User: The target is a DUF3572 domain-containing protein from Hyphomicrobiales.

Target sequence: MKGPRGMSPEAAEALAIQALSFLAEDSERLTRFFSVTGLDPAGIREASTAPGFLAGVLAYIASDEALATEFIAAASCSPDDIFRAHTALGGQPWEREIP

Starting nanobody, numbered sequentially along the chain: QVQLVESGGGLVQAGDSLRLSCAASGRGIIILAMAWFRQAPGKEREFVAAIFLFADSTYYADSVRGRFTISKDNAKNTVNLRMNSLKSEDTAIYYCAASRSADVSRYSSPEFYDYWGQGTQVTVSS

The predicted pose of the binder on its target:
């Protein structure tokens, strides 16, 4: 059976945790993350346990080309890895081909 | 490249309900916000409703708040606009729009949205 190259759920989760750490290591990155997304910093602990939170972190990084470039360099990964991890974690429903 | 396809428009009576759907397709692009805009003849395109897919937050124009509901349907991979208590003033072409950005402060600006559908006509007769 042939399918698109997938990332294991474990590898995808690890990359997403790396992405969250990458945001948290720089106060300007983290402040912008909350400002742009509208997530309440006071509620982040609860939000971080919600299904799809880690996929959302990857999506946020992917949404900003400069930020994505910095993350790719820091994590020694590829842009495809961000999309594969996002998909493996149950990402956006619009990534599927639809007529 | 992202394609947006609207459906569900039509002719209805004032007071009726109607449900619009928007399906997005594309590869290698992650969409973080979707919105509905509308345009009546001779008027500028105006914001109706938006949903941000990461924070799951929703925003509405004052003119539709309480009557319209934007929601996502993960099983069908669509974003929907439920329009209740329709008025003749709701007559317009309704456009689905999508953004790659998560910036919630820009939800009502047409320039925030990277992709647009072709629109679906909603006509509300009195």

All structures and binding changes here come from computational prediction rather than laboratory measurement.

What do G26S and I30L do together in the binder's CDR1?

Reply: This variant is predicted to bind worse, so the starting design remains the incumbent. Binder Ile30 originally rests against target Ala59, Phe83, His86 and Gln92, while Gly26 only grazes target Trp94, Glu95 and Arg96. The variant cannot be placed reliably. Leucine's different branching or the loss of glycine's flexibility could be responsible.

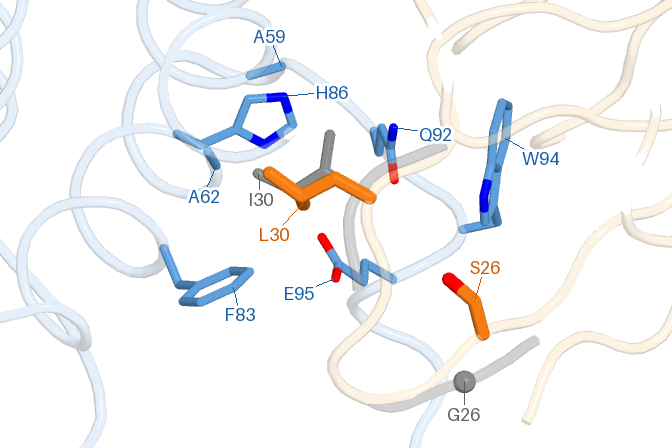
G26S and I30L, with old side chains gray, new ones orange and target residues, including Ala59, Phe83 and Trp94, blue. In every panel, a dashed line is a polar contact in that particular model; the text goes by what most predictions agree on, which may be fewer bonds.

User: What about S101G in CDR3?

Reply: It is predicted to be strongly beneficial and is carried forward. Serine only brushes target Ser63, and glycine has no consistent contact, but neighboring binder Ala102 now meets target Tyr60. A more flexible backbone may let the loop settle closer.

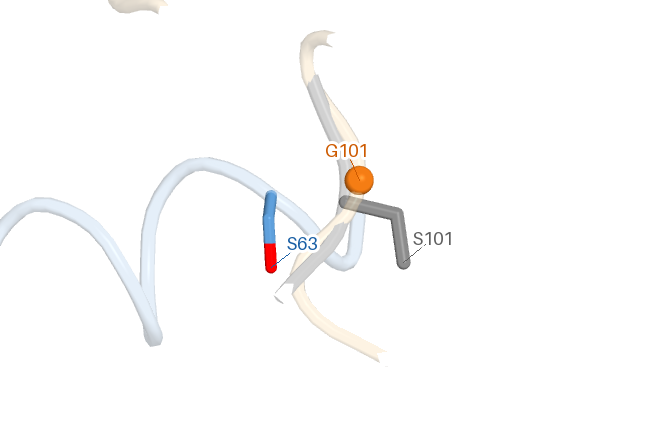
S101G beside target Ser63.

User: How does L53W in CDR2 fare?

Reply: Predicted binding is worse, and the incumbent stays. Leucine skims target Gln92, whereas tryptophan lies against target Pro93 and Trp94. That added contact does not explain the decline.

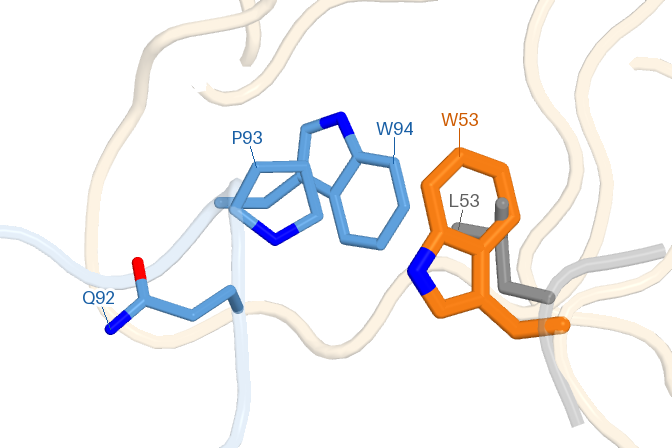
L53W with target Gln92, Pro93 and Trp94.

User: And I29V with L32N in CDR1?

Reply: The pair is predicted to bind better, and both mutations are kept. Val29, like isoleucine, hardly reaches the target. Asn32 preserves leucine's contact with target Ala59 and adds a hydrogen bond to its backbone. Binder Gly26 also gains a backbone hydrogen bond with target Trp94, though binder Ala102 leaves target Tyr60. The new bonds plausibly help, but neither mutation is tested alone.

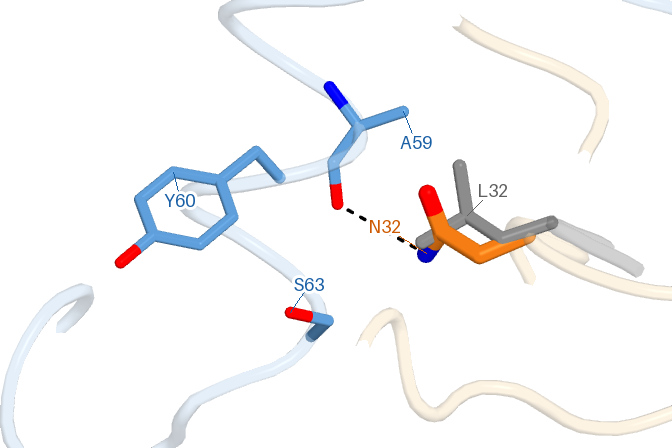
L32N with target Ala59, Tyr60 and Ser63.

User: What happens with L53W and F54I together in CDR2?

Reply: This combination is predicted to be beneficial and becomes the incumbent. Binder Trp53 presses on target Gln92 and Trp94, and framework Asn74 gains target Pro93. Ile54 retains phenylalanine's contacts with target Thr37, Leu39 and Gly56, trading target Phe33, Phe53 and Val57 for Ala59 and Tyr60. Since L53W alone was unfavorable, a smaller neighbor may help accommodate it, although CDR1 has also changed since then.

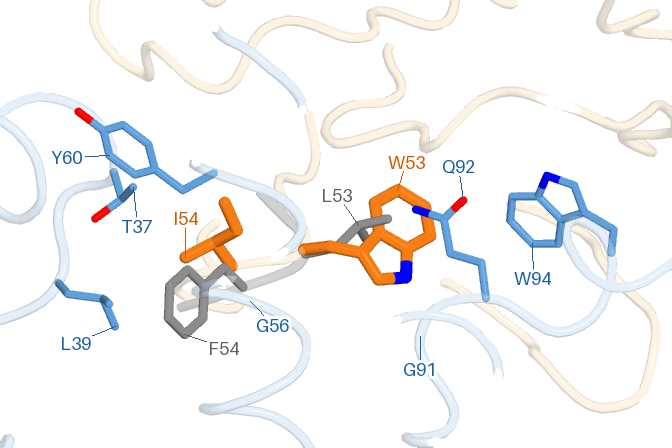
L53W and F54I with target Thr37, Leu39, Tyr60, Gln92 and Trp94.

User: What does A55Y do in the same loop?

Reply: It is predicted to be deleterious and is dropped. Tyrosine keeps alanine's contact with target Leu39 and adds target Phe53, but binder Ile54 exchanges target Leu39, Ala59 and Tyr60 for Phe33. The large ring seems to displace its neighbor.

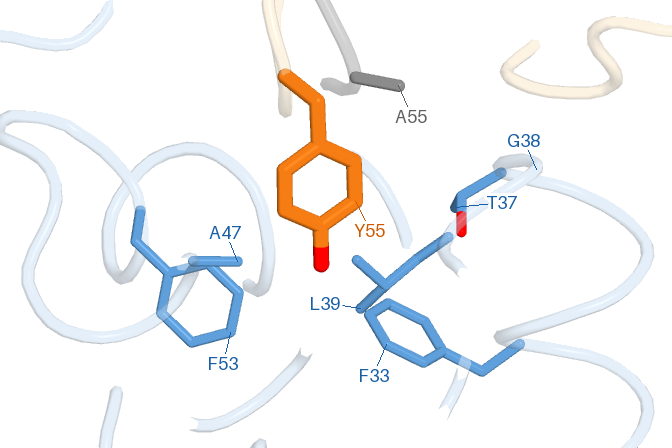
A55Y with target Phe33, Leu39 and Phe53.

User: How about I30F plus N32L in CDR1?

Reply: The variant is predicted to bind far worse, so neither is kept. Phe30 adds target Ala62 and Ile82 to isoleucine's contacts, while Leu32 cannot make asparagine's hydrogen bond to target Ala59. Binder Ala102 regains target Tyr60, but binder Ile54, Asn74 and Asp103 lose target Ala59, Pro93 and Val36, respectively. Crowding, the missing bond or both may be at fault.

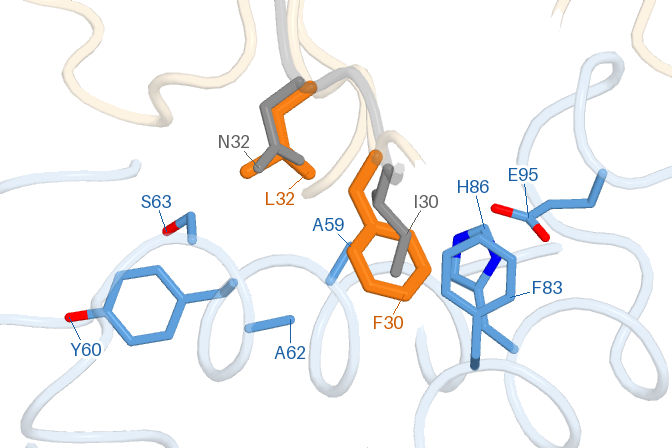
I30F and N32L with target Ala59, Ala62, Phe83 and His86.

User: What of V29L in CDR1?

Reply: It is predicted to be neutral, and valine stays. Valine grazes target Phe83 and Glu95, and leucine only Glu95, so there is probably little to gain or lose.

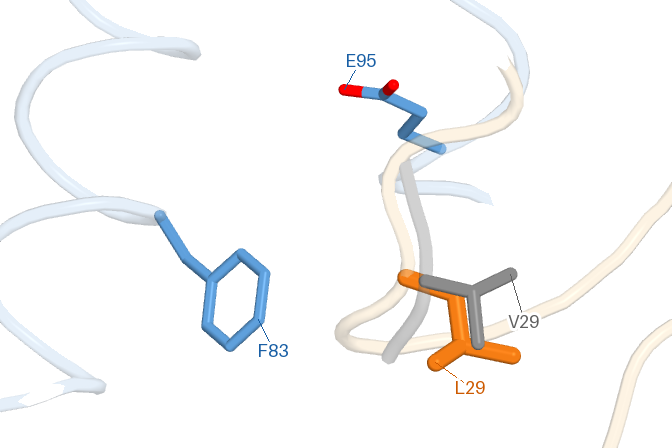
V29L near target Phe83 and Glu95.

User: And R100S in CDR3?

Reply: Predicted binding is about the same, leaving the incumbent in place. Both side chains only brush target Ser63, suggesting that arginine's charge is dispensable. Binder Asn74 loses target Pro93 without evident cost.

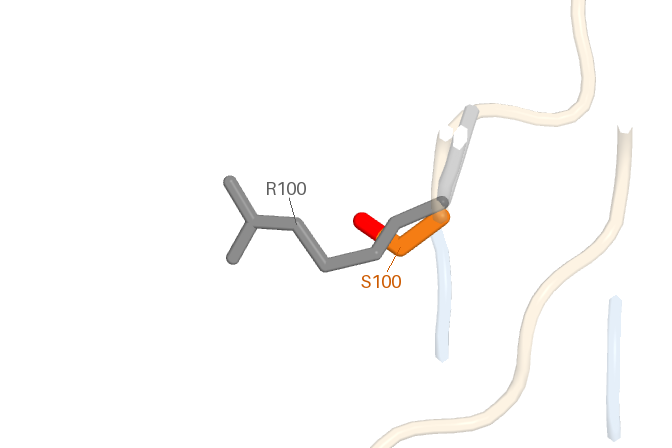
R100S, with no target residue close enough to draw.

User: What does R100T do?

Reply: This mutation is predicted to be deleterious, so arginine remains. Threonine also just brushes target Ser63, but the binder shifts, and its Ile54 leaves target Ala59 and Tyr60 for Phe33. Since serine is tolerated, threonine's branching near the backbone is a likelier cause than the lost charge.

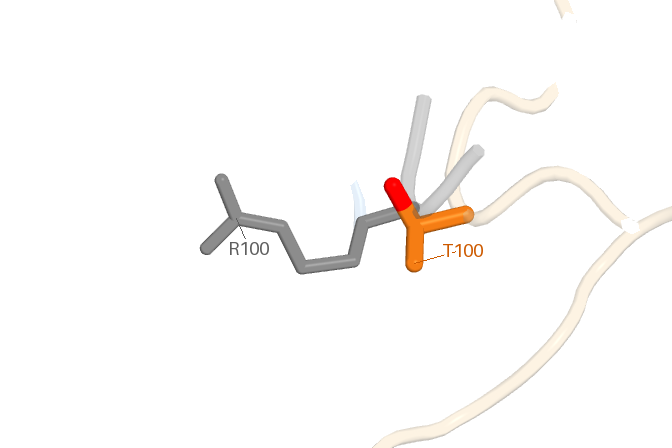
R100T, with no target residue within drawing range.

User: How does I31Y in CDR1 fare?

Reply: It is predicted to bind worse and is set aside. The backbone hydrogen bond to target Gln92 survives, and tyrosine adds packing there. However, binder Ile54 again trades target Ala59 and Tyr60 for Phe33, and binder Asn74 loses target Pro93. The local gain appears to cost a better fit elsewhere.

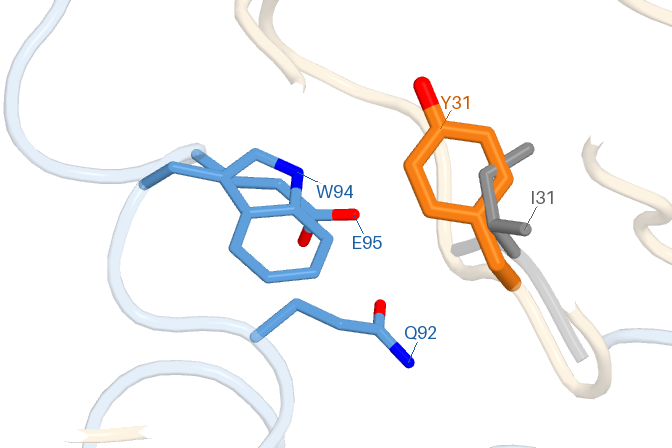
I31Y with target Gln92, Trp94 and Glu95.

User: What about I30N next door?

Reply: A strongly deleterious effect is predicted, and isoleucine stays. Ile30 nestles against target Ala59, Phe83 and His86, whereas the variant has no dependable placement. A polar amide probably suits this largely nonpolar patch poorly, since burying it sacrifices hydrogen bonds with water.

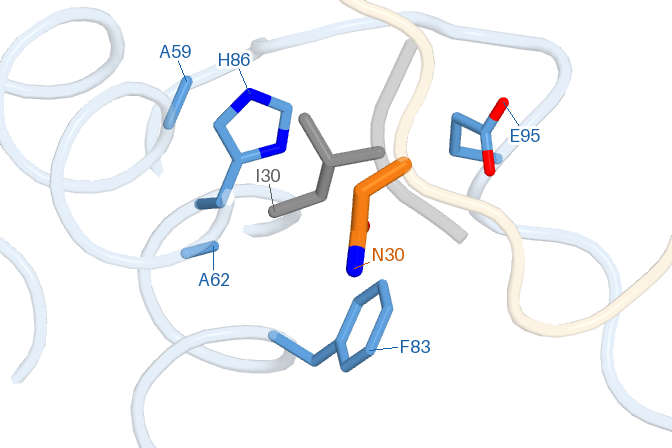
I30N laid onto the incumbent's pose, with target Ala59, Phe83 and His86.

User: And R27K in CDR1?

Reply: The prediction is neutral, so the incumbent stands. Arginine lies against target Glu97, while lysine only skims target Trp94 and Glu95, and binder Asn74 loses target Pro93. Neither lost contact seems essential.

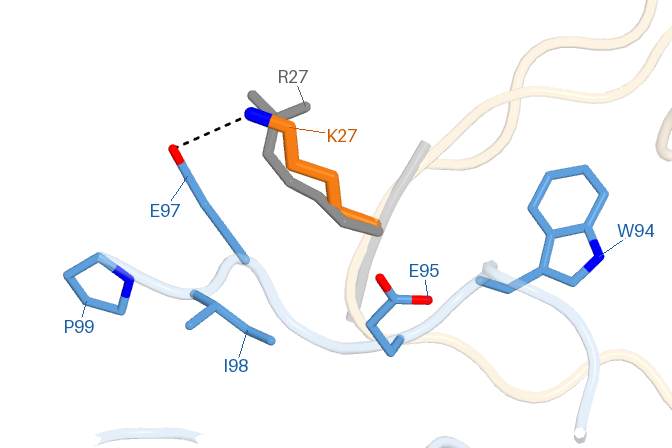
R27K with target Trp94, Glu95 and Glu97.

User: What does G28F do in that loop?

Reply: It is predicted to leave binding about unchanged and is not adopted. Glycine grazes target Phe83 and Glu95, and phenylalanine scarcely reaches Phe83. The ring apparently finds room but little to grip.

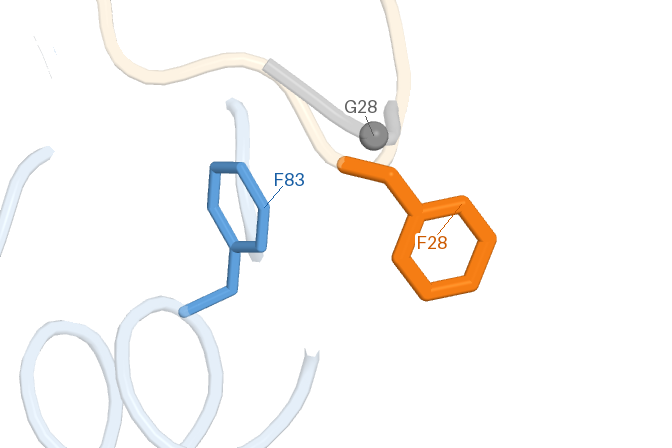
G28F near target Phe83.

User: How about I30W in CDR1 with D103T in CDR3?

Reply: This variant is predicted to bind much worse and is discarded. In the incumbent, Ile30 contacts target Ala59, Phe83 and His86, and Asp103 contacts target Val36. The variant's binding geometry is uncertain. Tryptophan may be too bulky, but its effect cannot be separated from threonine's.

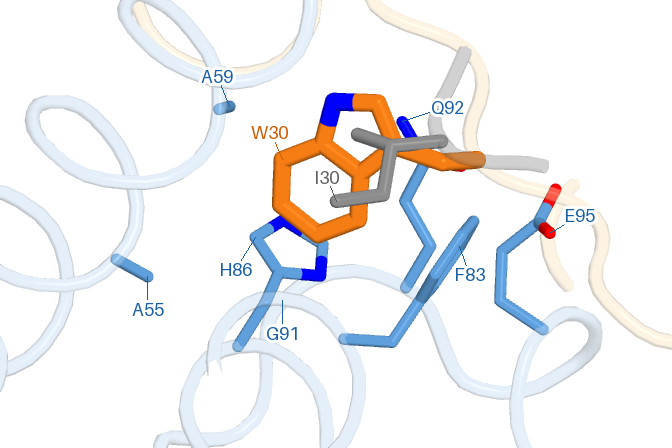
I30W laid onto the incumbent's pose, with target Ala59, Phe83, His86 and Gln92.

User: What happens with I30Y and I31F in CDR1?

Reply: Together they are predicted to be strongly deleterious, and the incumbent stays. No trustworthy arrangement emerges to show what becomes of binder Ile30's packing or Ile31's backbone bond to target Gln92. Two adjacent rings may overcrowd the site, though neither can be blamed individually.

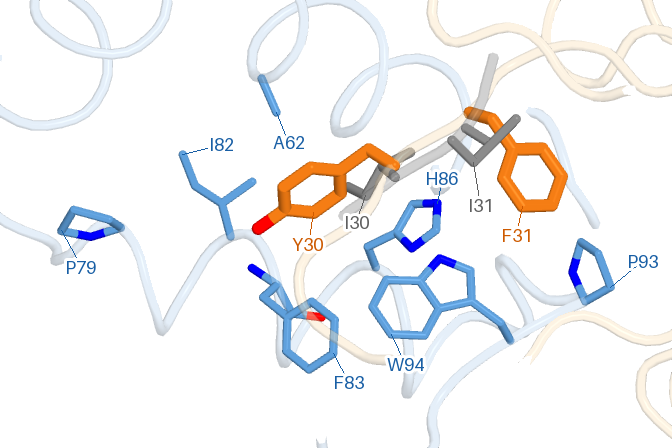
I30Y and I31F with target Phe83, His86, Pro93 and Trp94.

User: Which design is best overall, and what does this target want from a binder?

Reply: The best carries I29V, L32N, L53W, F54I and S101G. It is predicted to bind far better than the start, with a confidently modelled interface.

Final sequence: QVQLVESGGGLVQAGDSLRLSCAASGRGVIINAMAWFRQAPGKEREFVAAIFWIADSTYYADSVRGRFTISKDNAKNTVNLRMNSLKSEDTAIYYCAASRGADVSRYSSPEFYDYWGQGTQVTVSS

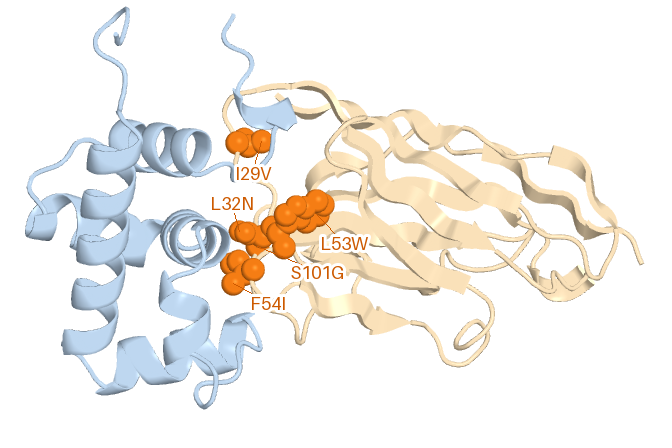
The final complex, with the target pale blue, the binder pale orange and side chains that differ from the start as orange spheres.

The predictions favor compact hydrophobic side chains around target Ala59: binder Ile30 against Ala59, Phe83 and His86, and binder Ile54 against Thr37, Leu39, Gly56, Ala59 and Tyr60. Alongside them, they favor binder Asn32, whose amide bonds to the target Ala59 backbone, and binder Trp53 on target Gln92 and Trp94, though each arrives only as part of a pair. In CDR3, glycine is preferred to serine at 101.

The binder's backbone contributes too, with hydrogen bonds from Ile31 to target Gln92 and from Val104 to target Val36. Framework Ala24, Met34 and Asn77 surround target Trp94. Binder positions 27 to 29 tolerate the substitutions tried.

The predictions argue against replacing binder Ile30: every variant that does so fares worse, although only asparagine is tested alone. They also disfavor tyrosine at binder positions 31 or 55 and threonine at 100, each of which takes Ile54 away from target Ala59 and Tyr60. Extra contact appears not to pay when it disturbs that central fit.